Editing a minibinder against a DUF3861 protein

The target was a DUF3861 domain-containing protein from Gammaproteobacteria.

Target sequence: MGNIYQITVEEKAEHQRTLSFEFSLHDDLFKLLEKVDGKMDMTPEQTQAFMVGLKLFGEVMMQQRKHPLFKEFSAPFRAFMMNLKKQ

Starting binder sequence: GLEELAREYAAVLSDGDSWSYNSILQLLTLQVLDIPSEEQARAFLRIVFRAFSREDLERYIAHTQSMIEHTDDEELRRVYSLIKSVAEEIANA

Structure prediction before any mutation:
């Protein structure tokens, strides 16, 4: 029921470095991108970066919720997500 | 207040897609984790689930069961189970 993705970041400039790792999401990322396409008042590139970044960040936050970085972040995150979903 | 928040959560589910159900589960889970007493968490959840339509509540129960089956995290599994238990309580009332 989870969706497993290979996430790859390739540097386009001088060094052409690459980062690659597997990541699991409960959402179908591509159907999600189709759903929000044109609705964010952002460029397609900004929308893709935002949504992918949001899903990766949110998953790590849930897995690492006791990490000091996230200690007081639950309420602001919930408010942000509600605002997003009400768009 | 809580009743208004509950109506906002219910409105998110009107899209009927898995992202909406996943989002509400994430929000409820984070809020339950911040509530120190199981009794208080159940009271909060009852307010939320009373705002759900019967159809959405039944879909949400099924979705939450799927999450219980696929999570490796014992604490999240316990929270999802608590959430499902209260949703079932309201569905059967």
């Amino acid at each position: 029921m989870g969706n497993i993705y290979q996430i790859t970041v390739e540097e386009k400039a001088e060094h052409q470095r690459t980062l690659s790792f597997e990541f699991s999401l409960h959402d179908d990322l591509f159907k999600l991108l189709e759903k929000v396409d044109g609705k964010m008042d952002m460029t397609p590139e900004q929308t893709q970066a935002f949504m992918v970044g949001l899903k990766l960040f949110g998953e790590v936050m849930m897995q690492q919720r006791k990490h000091p970085l996230f200690k007081e972040f639950s309420a602001p995150f919930r408010a942000f997500m509600m605002n997003l979903k009400k768009q | 207040g809580l009743e208004e928040l509950a109506r906002e959560y219910a409105a998110v589910l009107s899209d009927g897609d898995s992202w909406s159900y996943n989002s509400i589960l994430q929000l409820l889970t984070l809020q339950v984790l911040d509530i120190p007493s199981e009794e208080q968490a159940r009271a909060f959840l009852r307010i939320v689930f009373r705002a759900f339509s019967r159809e959405d509540l039944e879909r949400y129960i099924a979705h939450t069961q799927s999450m219980i089956e696929h999570t490796d995290d014992e604490e999240l599994r316990r929270v999802y189970s608590l959430i499902k238990s209260v949703a079932e309580e309201i569905a059967n009332a």

All structures and changes in binding described here were predicted, not measured.

The first trial swapped Ser23 to Gly in the binder's second helix, and predicted affinity fell. The serine had rested against target Lys85, which glycine hardly reached, and binder Trp19 lost its packing on target Val36, Met51 and Leu84. Removing the side chain and making the helix more flexible may have unsettled this end of the interface. The starting design remained the current lead.

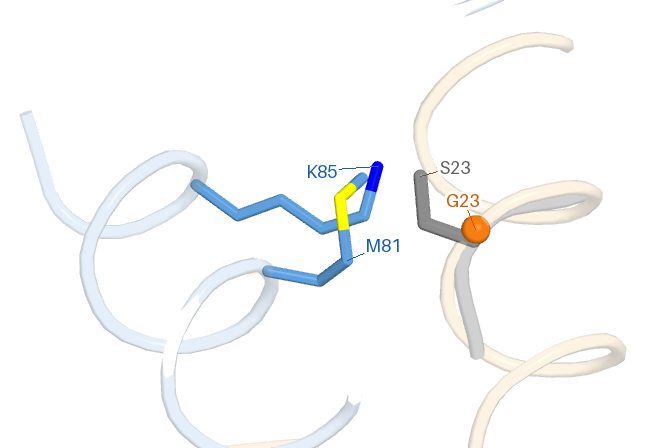
Binder Ser23 to Gly near target Met81 and Lys85, with the old side chain in gray, the new in orange and target residues in blue. In every panel, a dashed line is a polar contact in that particular model; the text follows the consensus of the predictions, so the two can differ.

Swapping Ser66 to Gly in the binder's fourth helix left predicted affinity about the same. The serine had only grazed target Met1, and glycine made no consistent contact, so there was probably little to lose. The swap was not kept.

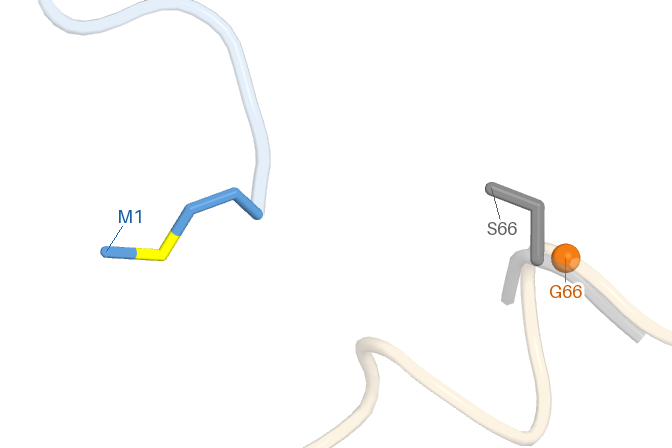
Binder Ser66 to Gly, with target Met1.

Next came Asp34 to Leu in the binder's second helix, and predicted affinity dropped. The aspartate had made a hydrogen bond to target Ser74 and a salt bridge with target Arg78. Leucine could make neither and only brushed Ser74, while binder Leu30 lost contact with target Met61 and Arg78. New contacts elsewhere apparently did not make up for removing an acid from beside its polar partners, and Asp34 stayed.

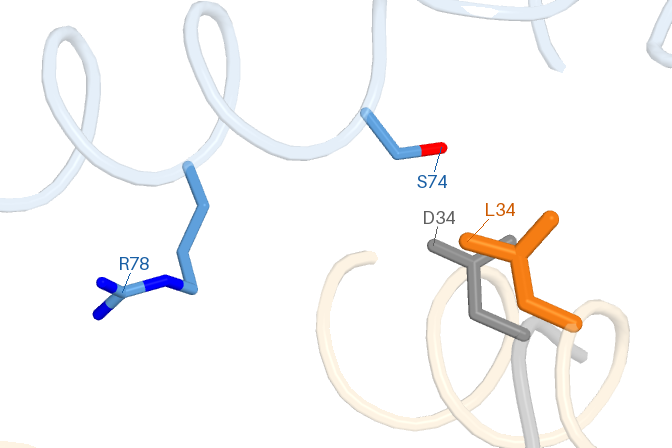
Binder Asp34 to Leu, with target Ser74 and Arg78.

With Leu76 to Lys in the binder's fifth helix, predicted affinity fell sharply. The leucine had packed against target Arg65, whereas the lysine formed a salt bridge with target Glu59. Farther off, binder Leu30 and Asp34 lost their contacts with target Arg78. The new ion pair was likely a poor trade for hydrophobic packing, especially as it brought a positive charge near an arginine. The swap was discarded.

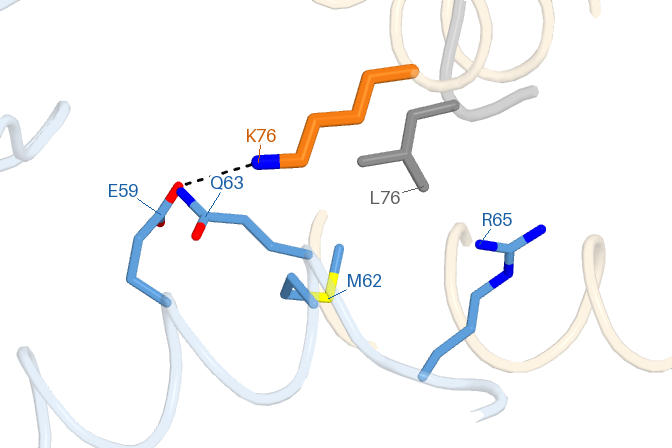
Binder Leu76 to Lys, with target Glu59, Met62, Gln63 and Arg65.

Asp73 to Leu, in the loop before the binder's fifth helix, lowered predicted affinity. A salt bridge with target Arg65 gave way to packing on target Gln63. Binder Leu76 also came away from Arg65, although binder Leu33 moved against it. The acid seems to have helped hold this loop by the arginine, and the current lead kept it.

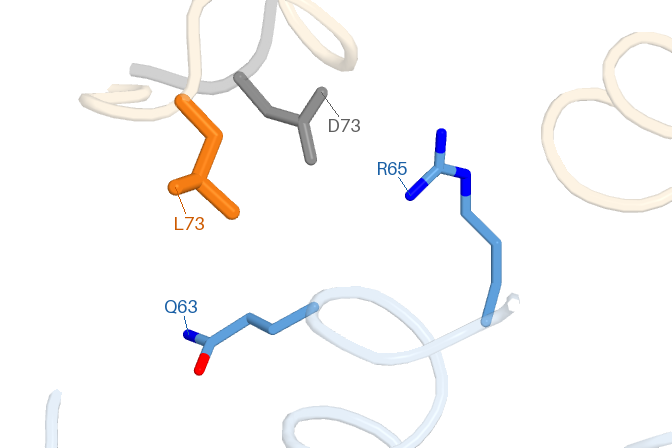
Binder Asp73 to Leu, with target Gln63 and Arg65.

The next trial combined Gln26 to His and Leu30 to Lys, both in the binder's second helix. Predicted affinity fell. Histidine kept the glutamine's contact with target Met62 but lost target Phe77. Leu30 had lain against target Met61, Met62, Phe77 and Arg78; lysine retained only Met62 of these and turned to hydrogen-bond with target Ser74, while binder Asp34 lost its bonds to Ser74 and Arg78. A charge plausibly suited this largely hydrophobic patch poorly, but the two swaps' effects could not be separated. Neither was kept.

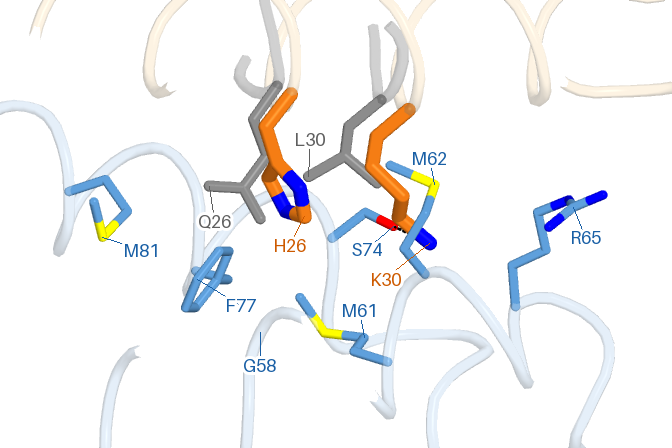
Binder Gln26 to His and Leu30 to Lys, with target residues including Met61, Met62, Ser74 and Phe77.

Leu27 to Pro in the binder's second helix, together with His70 to Asp in the fourth, left predicted affinity essentially unchanged. The leucine had touched target Arg78, Met81 and Met82, and proline held only Met81. The aspartate preserved the histidine's packing on target Met1 and added hydrogen bonds to target His26 and the backbone of Met1 and Gly2. Since proline also tends to disrupt helices, a loss at one site may have cancelled a gain at the other. The pair was set aside.

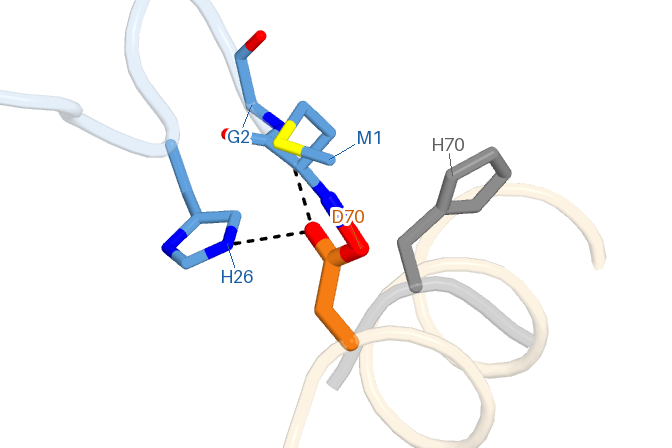
Binder His70 to Asp, with target Met1, Gly2 and His26.

When the binder's fourth helix received His70 to Glu alone, predicted affinity rose. Glutamate still packed on target Met1, and now also hydrogen-bonded to its backbone and to target His26. A carboxylate is a good acceptor, which probably suited the donors around the target's N-terminus. Elsewhere, binder Val12, Ser20 and Asn22 gained contacts with target Lys86, Asp27 and His26, respectively, while binder Asp15, Asp17 and Trp19 let go of target Lys35. This design became the current lead.

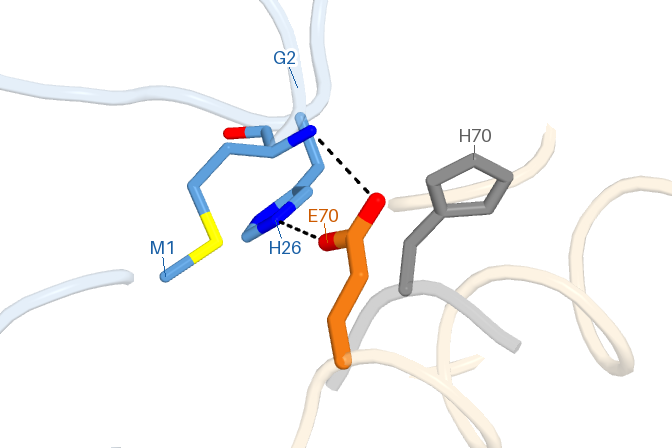
Binder His70 to Glu, with target Met1, Gly2 and His26.

On that background, Leu33 to Tyr in the binder's second helix brought predicted affinity down. Leucine had scarcely reached target Arg65, whereas tyrosine both packed against it and hydrogen-bonded to it. These added contacts did not explain the decline. Leu33 was retained.

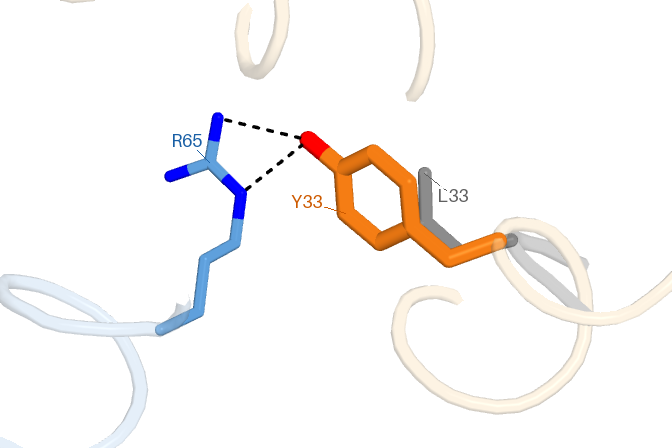
Binder Leu33 to Tyr, with target Arg65.

After Asn22 to Asp, early in the binder's second helix, predicted affinity fell. The asparagine had leaned on target His26 and hydrogen-bonded to target Asp27. Aspartate found a salt bridge with target Lys55 but put its negative charge close to Asp27, and binder Ser20 lost its own hydrogen bond to that residue. Repulsion between the acids likely outweighed the new pairing. The current lead kept its neutral amide.

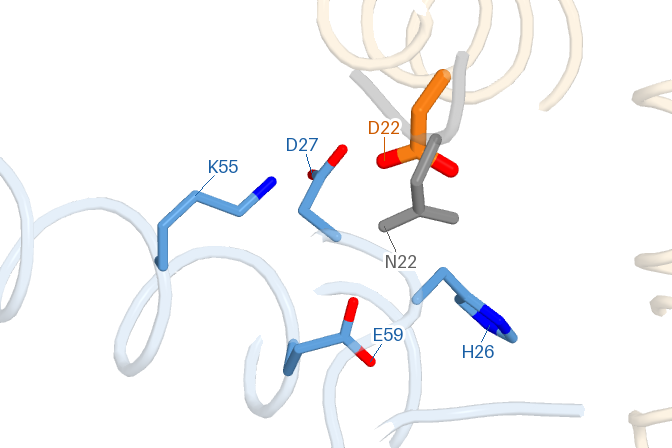
Binder Asn22 to Asp, with target His26, Asp27, Lys55 and Glu59.

With Leu76 to Ile in the binder's fifth helix, predicted affinity held about level. Isoleucine packed on target Arg65 just as leucine had. Set beside the lysine result, this suggested that hydrophobic character mattered more here than exact branching. The swap was not carried forward.

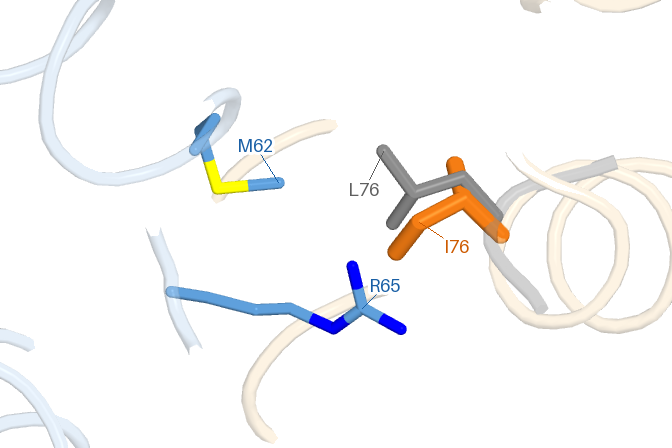
Binder Leu76 to Ile, with target Met62 and Arg65.

Leu13 to Ile, in the binder's first helix, made no appreciable difference to predicted affinity. In the current lead the leucine lay against target Lys85, while isoleucine only skimmed Lys85 and target Met82. That packing apparently contributed little, and the current lead stood.

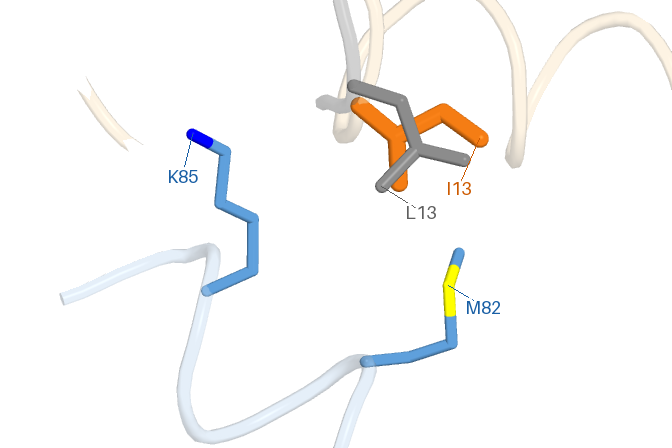
Binder Leu13 to Ile, with target Met82 and Lys85.

Another trial paired Tyr9 to Ala in the binder's first helix with Gln31 to Met in the second, and predicted affinity declined. Alanine kept almost none of the tyrosine's contact with target Met82. Methionine gave up the glutamine's hydrogen bond to target Arg78, but packed on both Arg78 and Met82. From this trial alone, either the missing ring or the missing bond could have been responsible. The pair was dropped.

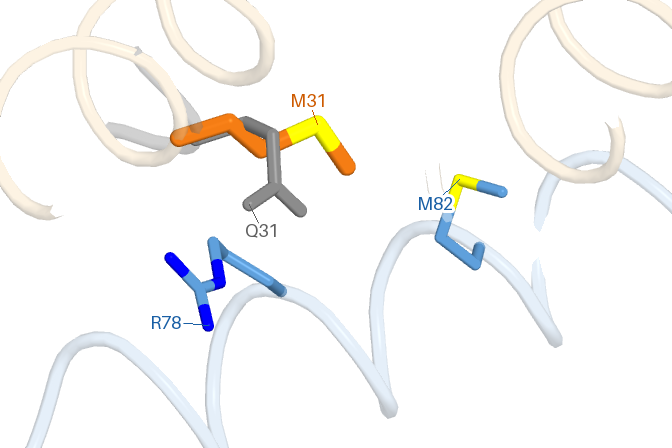
Binder Gln31 to Met, with target Arg78 and Met82.

Leu30 to Val in the binder's second helix produced a steep fall in predicted affinity. In the current lead, leucine reached target Met62, Phe77 and Arg78. Valine kept Met62 and touched target Ser74, but lost the other two. Being hydrophobic was evidently not enough: the site seemed to need leucine's reach, and valine is also less at home in a helix. Leu30 stayed.

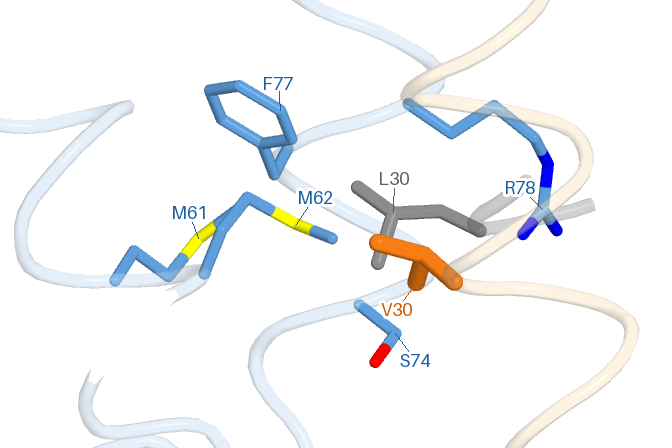
Binder Leu30 to Val, with target Met61, Met62, Ser74, Phe77 and Arg78.

Gln31 to Met was then tried by itself in the binder's second helix, and predicted affinity rose. Methionine packed along target Arg78 without the glutamine's hydrogen bond. Binder Tyr9 now bonded to that arginine instead, and binder Asp34 gained a hydrogen bond to target Ser74. A flexible nonpolar side chain may have suited the arginine's aliphatic stem while leaving its tip to the tyrosine. The result also pointed to Tyr9 to Ala as the costly half of the earlier pair. This design, carrying Glu70 and Met31, became the current lead.

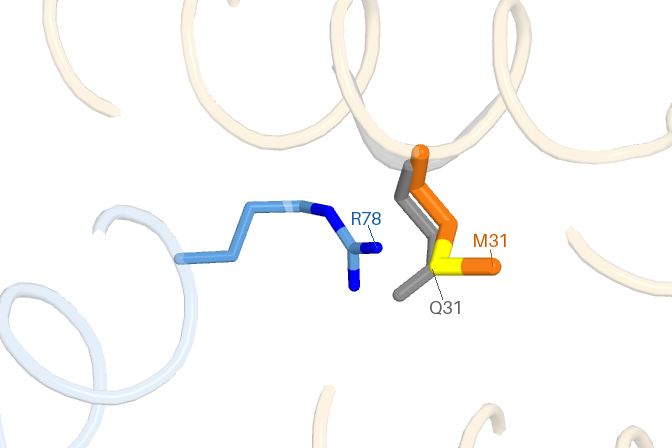
Binder Gln31 to Met, with target Arg78.

Ser18 to Asp, in the loop after the binder's first helix, came together with His63 to Phe in the fourth helix. Predicted affinity went up. The serine had only brushed target Lys85 and the aspartate had no lasting target contact, while phenylalanine, like the histidine before it, just grazed target His26. Binder Ser23 shifted its hydrogen bond from target Lys55 to Lys85. These contacts offered no clear explanation, and neither swap could be credited alone. Both passed into the current lead.

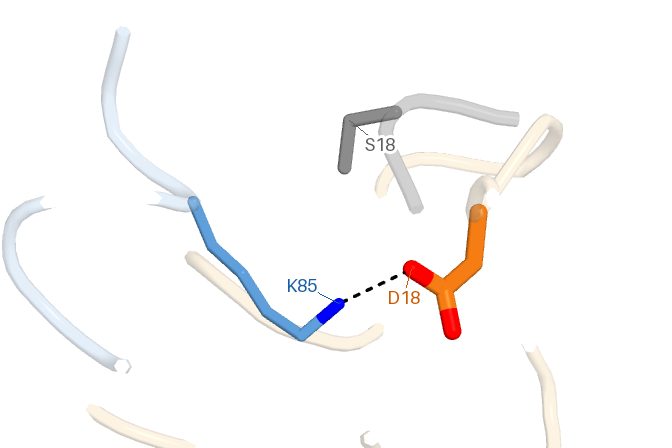
Binder Ser18 to Asp, with target Lys85.

Combining Leu30 to Lys in the binder's second helix with Leu76 to Ile in the fifth sent predicted affinity far down. Beforehand, Leu30 had packed on target Met62, Phe77 and Arg78, and Leu76 on target Arg65. The variant could not be placed reliably on the target, so its contacts were unknown. Lysine was the likelier cause, given that Ile76 had been tolerated in an earlier design. Neither swap was kept.

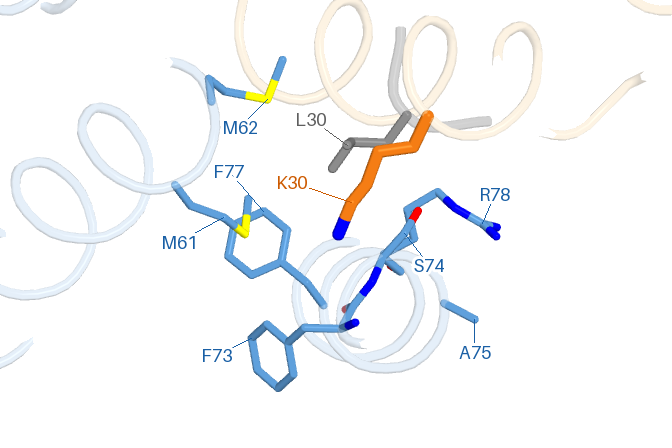
Binder Leu30 to Lys, laid onto the earlier design's pose, with target residues including Met61, Met62, Phe77 and Arg78.

The best design overall therefore carried Ser18 to Asp, Gln31 to Met, His63 to Phe and His70 to Glu. Its predicted affinity was far above that of the starting design, and its interface was modelled with confidence.

Final binder sequence: GLEELAREYAAVLSDGDDWSYNSILQLLTLMVLDIPSEEQARAFLRIVFRAFSREDLERYIAFTQSMIEETDDEELRRVYSLIKSVAEEIANA

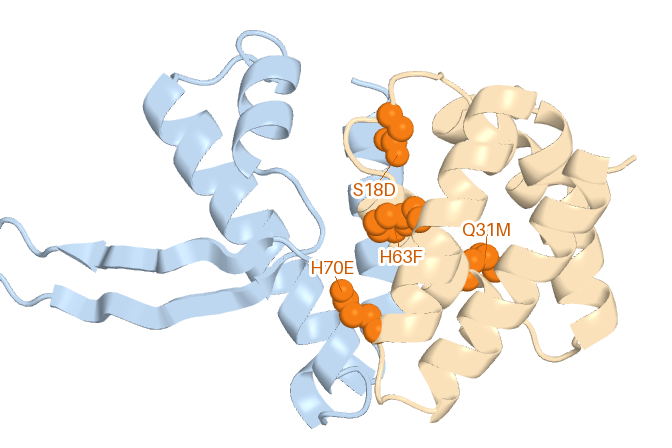
The whole final complex, with the target in pale blue, the binder in pale orange and side chains that differ from the start as orange spheres.

Taken together, the predictions favored a binder that laid nonpolar side chains from its second helix across target Met62, Phe77, Arg78, Met81 and Met82. That meant leucine at binder position 30 and methionine at 31, with Leu27 alongside and Tyr9 reaching in from the first helix. Around this patch they favored binder acids with specific partners: Asp34 for target Ser74 and Arg78, Asp73 for target Arg65, and Glu70 for the target's N-terminal backbone and His26. They also favored leucine or isoleucine at binder position 76, serine at 23, and a neutral asparagine at 22 beside target Asp27. Binder Asp18 and Phe63 were supported only as a pair.

On the same evidence, the things to avoid in the binder were a shorter or charged side chain at 30, lysine at 76, an acid at 22, leucine in place of the acids at 34 and 73, and trimming Tyr9 or Ser23. Tyrosine at 33 was also disfavored despite its extra contacts, so a new hydrogen bond or salt bridge was not enough, on its own, to expect tighter binding.